User: The target is a helix-turn-helix domain-containing protein from Catenibacterium: MKDEYYKVVGTFFKEKRAVKGVSVNDSAVAVDHAKTWYYDVETGRCRIFLKDTIALCKYFNTDLNELQEYLNNHYYNKK

The starting binder is a nanobody: QVQLQESGGGLVQPGGSLRLSCAASGSTYKIIFEGWYRQPPGKQREWVATIFKDGDEAYADSVKGRFAISRDNAKNTVYLQMNDLKPEDTAVYYCNANVEDDTSWGQGTQVTVSS

Backbone model:
């Protein structure tokens, strides 16, 4: 149920949303989803698909390389 | 539904310090995170720092080690302590509160760093 991998992914997007200064609703609309879906993504309740991950990366002006580096630091290389 | 009021801006010499305050009112329980943004003269607004509901903090690279964000939950107020100020920190500073459906912005407070 609580999937640490997807919680780390969700936190990455939450931080990017803070940088961009937009709401949950704005982010959901940008990738053609409901705001409840986007909130579930940020909290790790959603196992986000690759298509949506790429769309969010584009929206937040980031990329899969930054996401992988974030995962390396916060999931794979636990300290 | 959330209203924000910034204060604490002013004119300061390089190397000086200022503390900005952002008082929130209204439906403050809906806030997911709060942050500071700034708009330098002739430039786009840029992110400075964020404090999340769980207390985690994030900073833009250009201000790390010099600025500190904090929150007083009893006063519904977020602070930005700015130390070792530089001319490039000159900007209008805006407070933002992020809620699910929208974001709330303050009116801005001018910070000018000039020798």
């Amino acid at each position: 149920m609580k999937d640490e991998y997807y919680k780390v992914v969700g936190t990455f997007f939450k931080e990017k949303r803070a940088v961009k200064g937009v709401s949950v609703n704005d982010s959901a609309v940008a990738v053609d989803h409901a705001k409840t879906w986007y909130y579930d993504v940020e909290t790790g309740r959603c196992r986000i698909f690759l298509k949506d991950t790429i769309a969010l990366c584009k929206y937040f002006n980031t990329d899969l390389n930054e996401l992988q580096e974030y995962l390396n630091n916060h999931y794979y290389n636990k300290k | 539904q959330v209203q924000l009021q910034e204060s604490g801006g002013g004119l300061v010499q390089p190397g000086g310090s200022l503390r900005l305050s952002c008082a929130a009112s209204g439906s403050t329980y809906k806030i997911i995170f709060e942050g500071w943004y700034r708009q330098p003269p002739g430039k786009q607004r840029e992110w400075v720092a964020t404090i999340f509901k769980d207390g985690d903090e994030a900073y833009a690279d250009s201000v790390k080690g010099r600025f500190a964000i904090s929150r007083d939950n009893a006063k519904n107020t977020v602070y930005l302590q700015m130390n070792d100020l530089k001319p490039e920190d000159t900007a209008v500073y805006y407070c933002n509160a992020n809620v699910e459906d929208d974001t709330s912005w303050g009116q801005g407070t001018q910070v000018t760093v000039s020798s």

Where do they meet?

Reply: Mainly along target residues Lys14 to Asn25, covering a helix, a loop and the start of another helix. Numbering is sequential along each chain, with no antibody scheme. The binder's Phe33, Trp47, Thr50 and Phe52 rest against the first helix, while its CDR3 follows the loop and reaches target Lys35. All structures and binding changes here are computational predictions, not measurements.

User: What does mutating binder aspartate 101 to glutamate do?

Reply: It is predicted to be tolerated, with no gain. This CDR3 position loses its salt bridge to target Lys35 and only grazes Val19, while a shifted pose brings binder Tyr37 against target His74. The starting design remains the current lead.

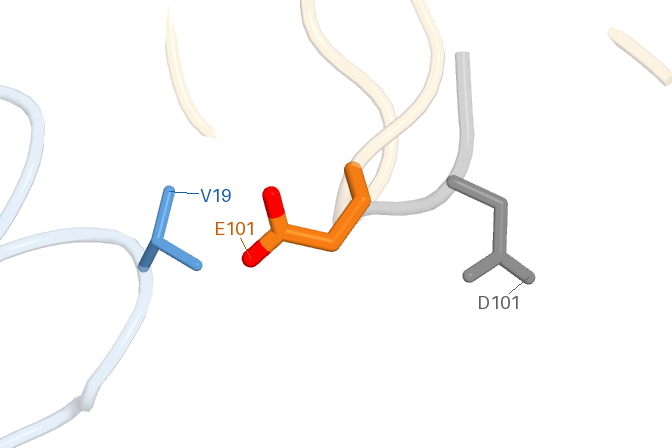
Aspartate 101 to glutamate near target Val19, with the old side chain gray, the new one orange and the target blue. In every panel, a dashed line is a polar contact in that particular model; the text follows the consensus of the predictions, so the two can differ.

User: And phenylalanine 52 to leucine with aspartate 101 to asparagine?

Reply: Predicted affinity decreases sharply. In the current lead, CDR2's Phe52 covers target Lys14, Glu15 and Ala18, and binder Asp101 pairs with target Lys35. The variant cannot be placed reliably. Losing the broad ring may be responsible, but the mutations are not separated.

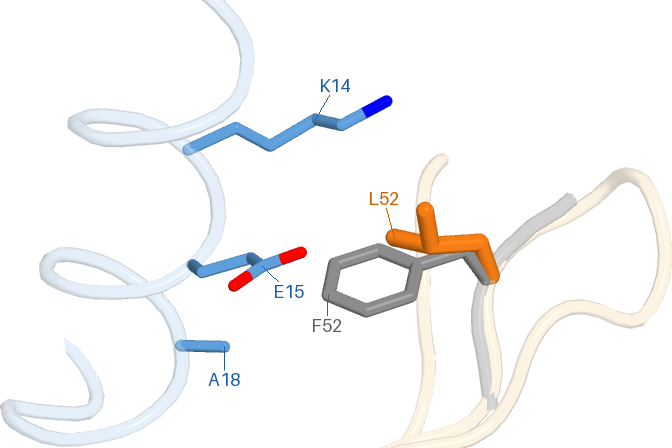
Phenylalanine 52 to leucine, with target Lys14, Glu15 and Ala18.

User: What about asparagine 98 to glycine?

Reply: This is predicted to be very damaging. CDR3's Asn98 hydrogen-bonds to target Arg17 and the Val22 backbone. Glycine has no side chain for either bond and may loosen CDR3, which could explain why no dependable pose emerges.

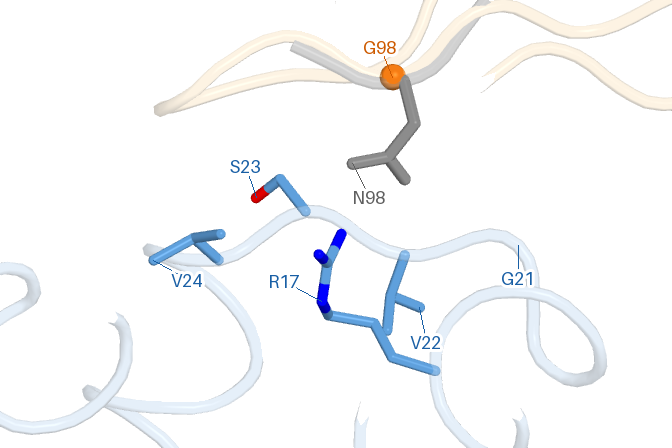
Asparagine 98 to glycine, with target Arg17 and Gly21 through Val24.

User: Aspartate 102 to leucine?

Reply: Predicted affinity is about unchanged, so the current lead stays. CDR3's Asp102 only brushes target Ser23, and leucine finds no lasting contact in a shifted pose, suggesting this position contributes little.

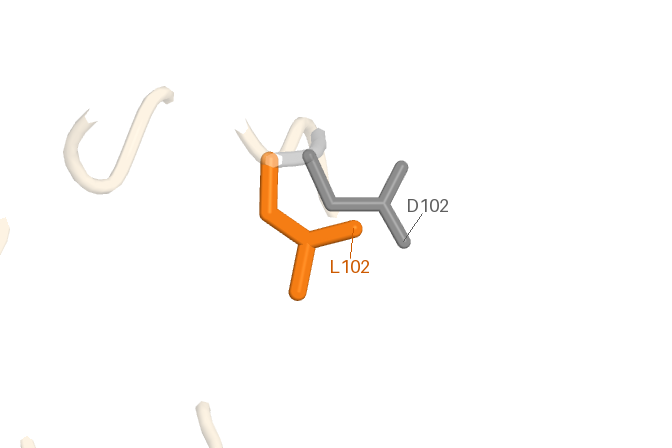
Aspartate 102 to leucine in the binder.

User: How does phenylalanine 33 to tyrosine with aspartate 102 to serine fare?

Reply: It is far inferior by the score, and its placement is uncertain. CDR1's Phe33 lies against target Arg17 and Ala18, where an added hydroxyl may fit poorly. Position 102 is peripheral, though serine could share the blame.

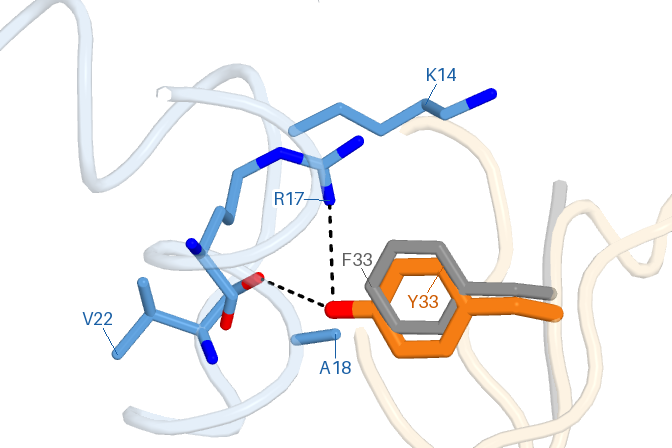
Phenylalanine 33 to tyrosine, with target Lys14, Arg17, Ala18 and Val22.

User: Aspartate 101 to serine?

Reply: The mutation is predicted to be tolerated, without displacing the current lead. Serine makes no stable contact, and the pose shifts, again putting binder Tyr37 on target His74. The bridge to target Lys35 appears dispensable.

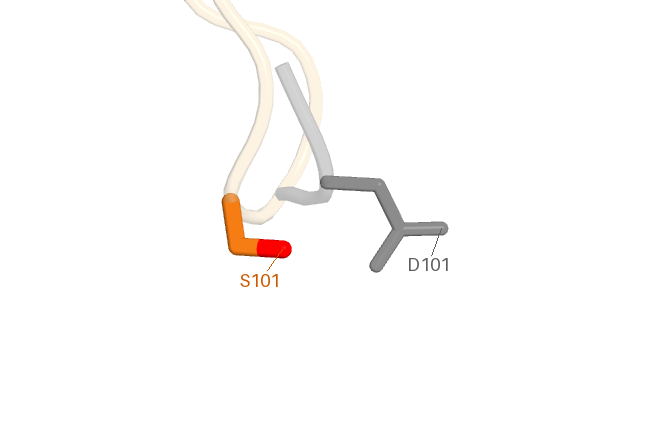
Aspartate 101 to serine in the binder.

User: What about asparagine 98 to aspartate with aspartate 101 to tyrosine?

Reply: The pair is predicted to boost binding and becomes the current lead. Asp98 replaces asparagine's hydrogen bonds with a salt bridge to target Arg17. Tyr101 gives up the old salt bridge to nestle against target Val24, Lys35 and Tyr39, while its backbone hydrogen-bonds to Ser23 and the backbones of Val24 and Asn25. In the shifted pose, binder Phe33 also reaches target Lys14. Both charge pairing and aromatic packing plausibly help.

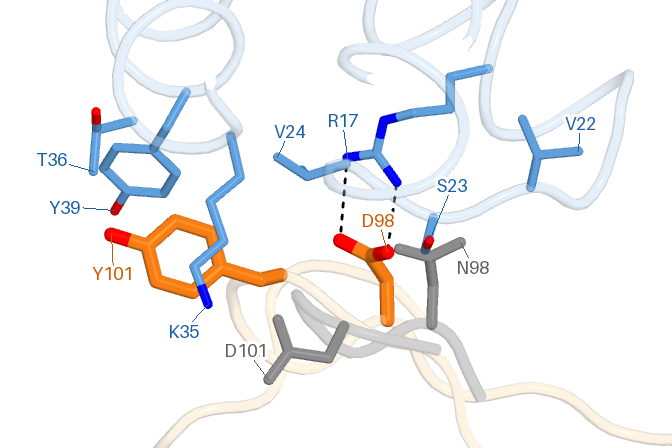
Asparagine 98 to aspartate and aspartate 101 to tyrosine, with target residues including Arg17, Val24, Lys35 and Tyr39.

User: And alanine 58 to lysine?

Reply: Predicted affinity increases, and Lys58 is carried forward. Alanine at this CDR2 position has no consistent contact, and lysine just reaches target Glu15. Binder Tyr101 adds contact with target Thr36, while binder Asp56 comes close to the like-charged Glu15. A positive charge may suit these acidic neighbors, though so slight a contact explains little.

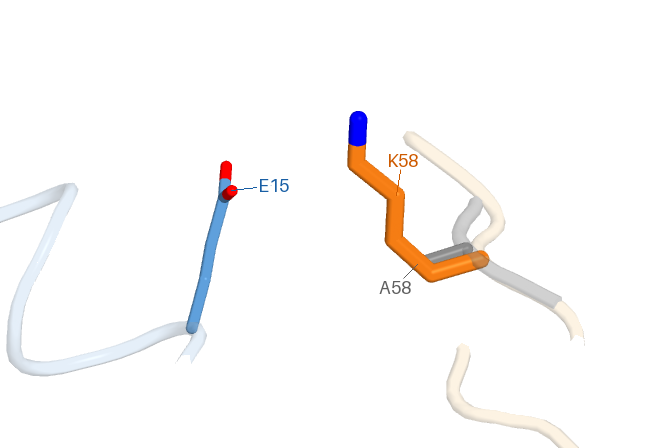
Alanine 58 to lysine, with target Glu15.

User: Aspartate 98 to tyrosine with tyrosine 101 to arginine?

Reply: Together they are predicted to diminish binding greatly. The pose is different: Tyr98 meets target Val19 instead of pairing with Arg17, and Arg101 keeps none of tyrosine's contacts. Arginine may also be unwelcome beside the target's positive Lys35.

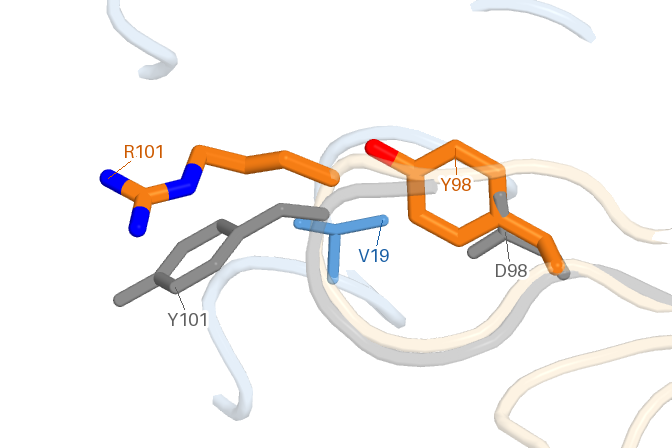
Aspartate 98 to tyrosine and tyrosine 101 to arginine, with target Val19.

User: What about aspartate 98 to asparagine with tyrosine 101 to phenylalanine?

Reply: By the score, this variant is far inferior. Both positions lose their partners, with Asn98 moving to target Lys14 and Phe101 to target Thr43. Since the shapes are largely preserved, the charge, the hydroxyl or both seem to matter.

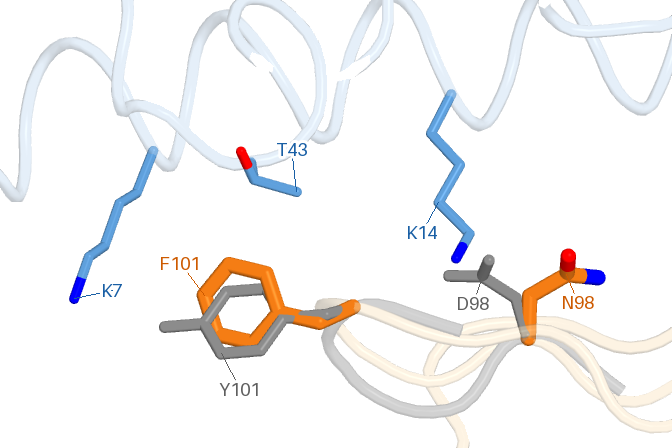
Aspartate 98 to asparagine and tyrosine 101 to phenylalanine, with target Lys7, Lys14 and Thr43.

User: Phenylalanine 33 to alanine with threonine 103 to phenylalanine?

Reply: Predicted affinity decreases steeply. In CDR3, Phe103 extends threonine's contact with target Ser23 to Gly21 and Val22. However, Ala33 loses the packing against target Lys14, Arg17 and Ala18, and binder Phe52 also leaves Ala18. Extra loop contact apparently cannot replace the ring on the helix.

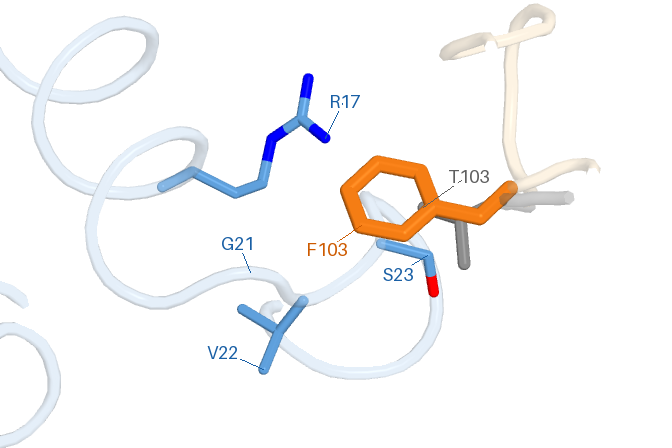
Threonine 103 to phenylalanine, with target Arg17, Gly21, Val22 and Ser23.

User: And phenylalanine 33 to tryptophan with aspartate 98 to glycine?

Reply: This is predicted to diminish binding. Trp33 keeps target Arg17 and Ala18 but trades Lys14 for Gly21, and Gly98 forfeits the salt bridge. Elsewhere the binder gains loop contacts, but its Thr50 leaves target Ala18 and its Tyr101 leaves target Thr36. Either mutation could account for the decline.

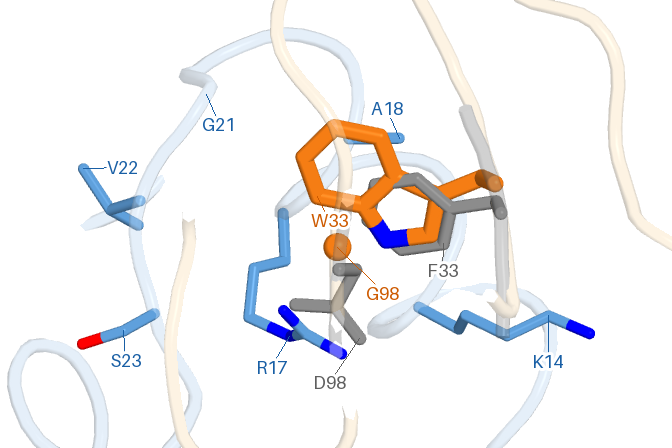
Phenylalanine 33 to tryptophan and aspartate 98 to glycine, with target residues including Lys14, Arg17, Ala18 and Gly21.

User: Phenylalanine 33 to leucine with tyrosine 101 to lysine?

Reply: The combination is predicted to be severely damaging, and no trustworthy pose results. It removes one ring from the target's helix and another from its Val24, Lys35, Thr36 and Tyr39 patch, probably undermining both areas.

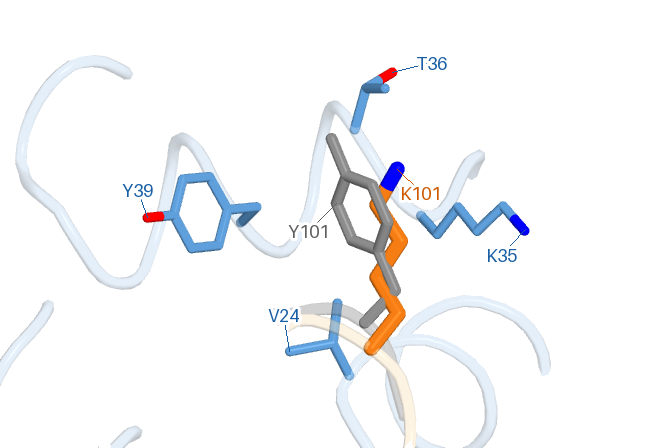
Tyrosine 101 to lysine, with target Val24, Lys35, Thr36 and Tyr39.

User: How about isoleucine 32 to aspartate with aspartate 102 to glutamate?

Reply: This variant is superior by the score and becomes the current lead. CDR1's Ile32 hardly meets target Lys14, whereas Asp32 forms a salt bridge with it. Glu102, like aspartate, only skims target Ser23 and Asn25, and binder Tyr101 loses target Thr36. The new bridge is the likelier cause, although it is not tested alone.

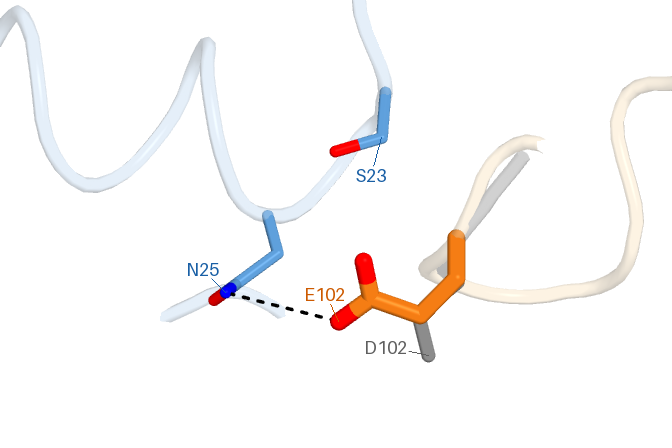
Aspartate 102 to glutamate, with target Ser23 and Asn25.

User: Lysine 58 to glutamate with glutamate 102 to threonine?

Reply: A large decrease in affinity is predicted, with no reliable pose. Both original residues contact the target only lightly, so lost contacts hardly explain it. Glu58 may be repelled by target Glu15.

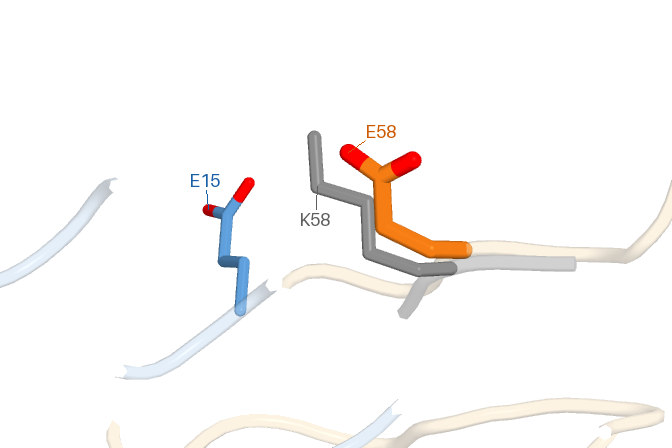
Lysine 58 to glutamate, with target Glu15.

User: And phenylalanine 33 to aspartate with phenylalanine 52 to aspartate?

Reply: These are predicted to be highly damaging, leaving no convincing pose. The two rings cover target Lys14, Glu15, Arg17 and Ala18. Despite its charges, this surface probably needs nonpolar cover that short acids cannot supply.

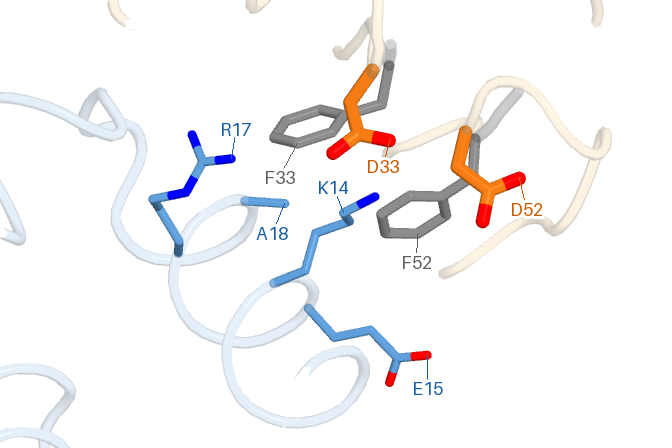
Phenylalanines 33 and 52 to aspartate, with target Lys14, Glu15, Arg17 and Ala18.

User: Which design is best overall?

Reply: The one carrying Asp32, Lys58, Asp98, Tyr101 and Glu102, which is far superior to the start by the score and has a confidently predicted interface: QVQLQESGGGLVQPGGSLRLSCAASGSTYKIDFEGWYRQPPGKQREWVATIFKDGDEKYADSVKGRFAISRDNAKNTVYLQMNDLKPEDTAVYYCNADVEYETSWGQGTQVTVSS

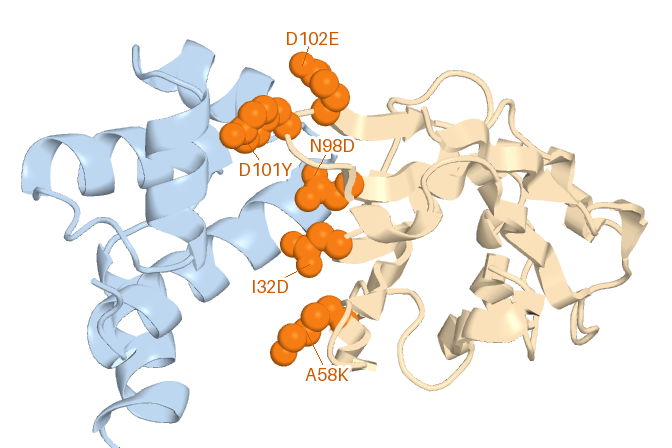
The final complex, with the target pale blue, the binder pale orange and the changed side chains as orange spheres.

User: What does this target want from a binder?

Reply: The predictions favor two aromatic anchors: binder Phe33 and Phe52 around target Ala18, and binder Tyr101 against target Val24, Lys35 and Tyr39, supported by backbone hydrogen bonds. The binder's framework adds Tyr37, Arg45, Trp47 and Trp105 along target Ala18 to Gly21.

They also favor complementary charges: aspartates at binder positions 32 and 98 for target Lys14 and Arg17, and lysine at 58 near target Glu15. Binder position 102 appears less demanding.

They disfavor replacing the anchor rings, removing the acid at 98 or putting one at 58, though most of that evidence comes from paired mutations.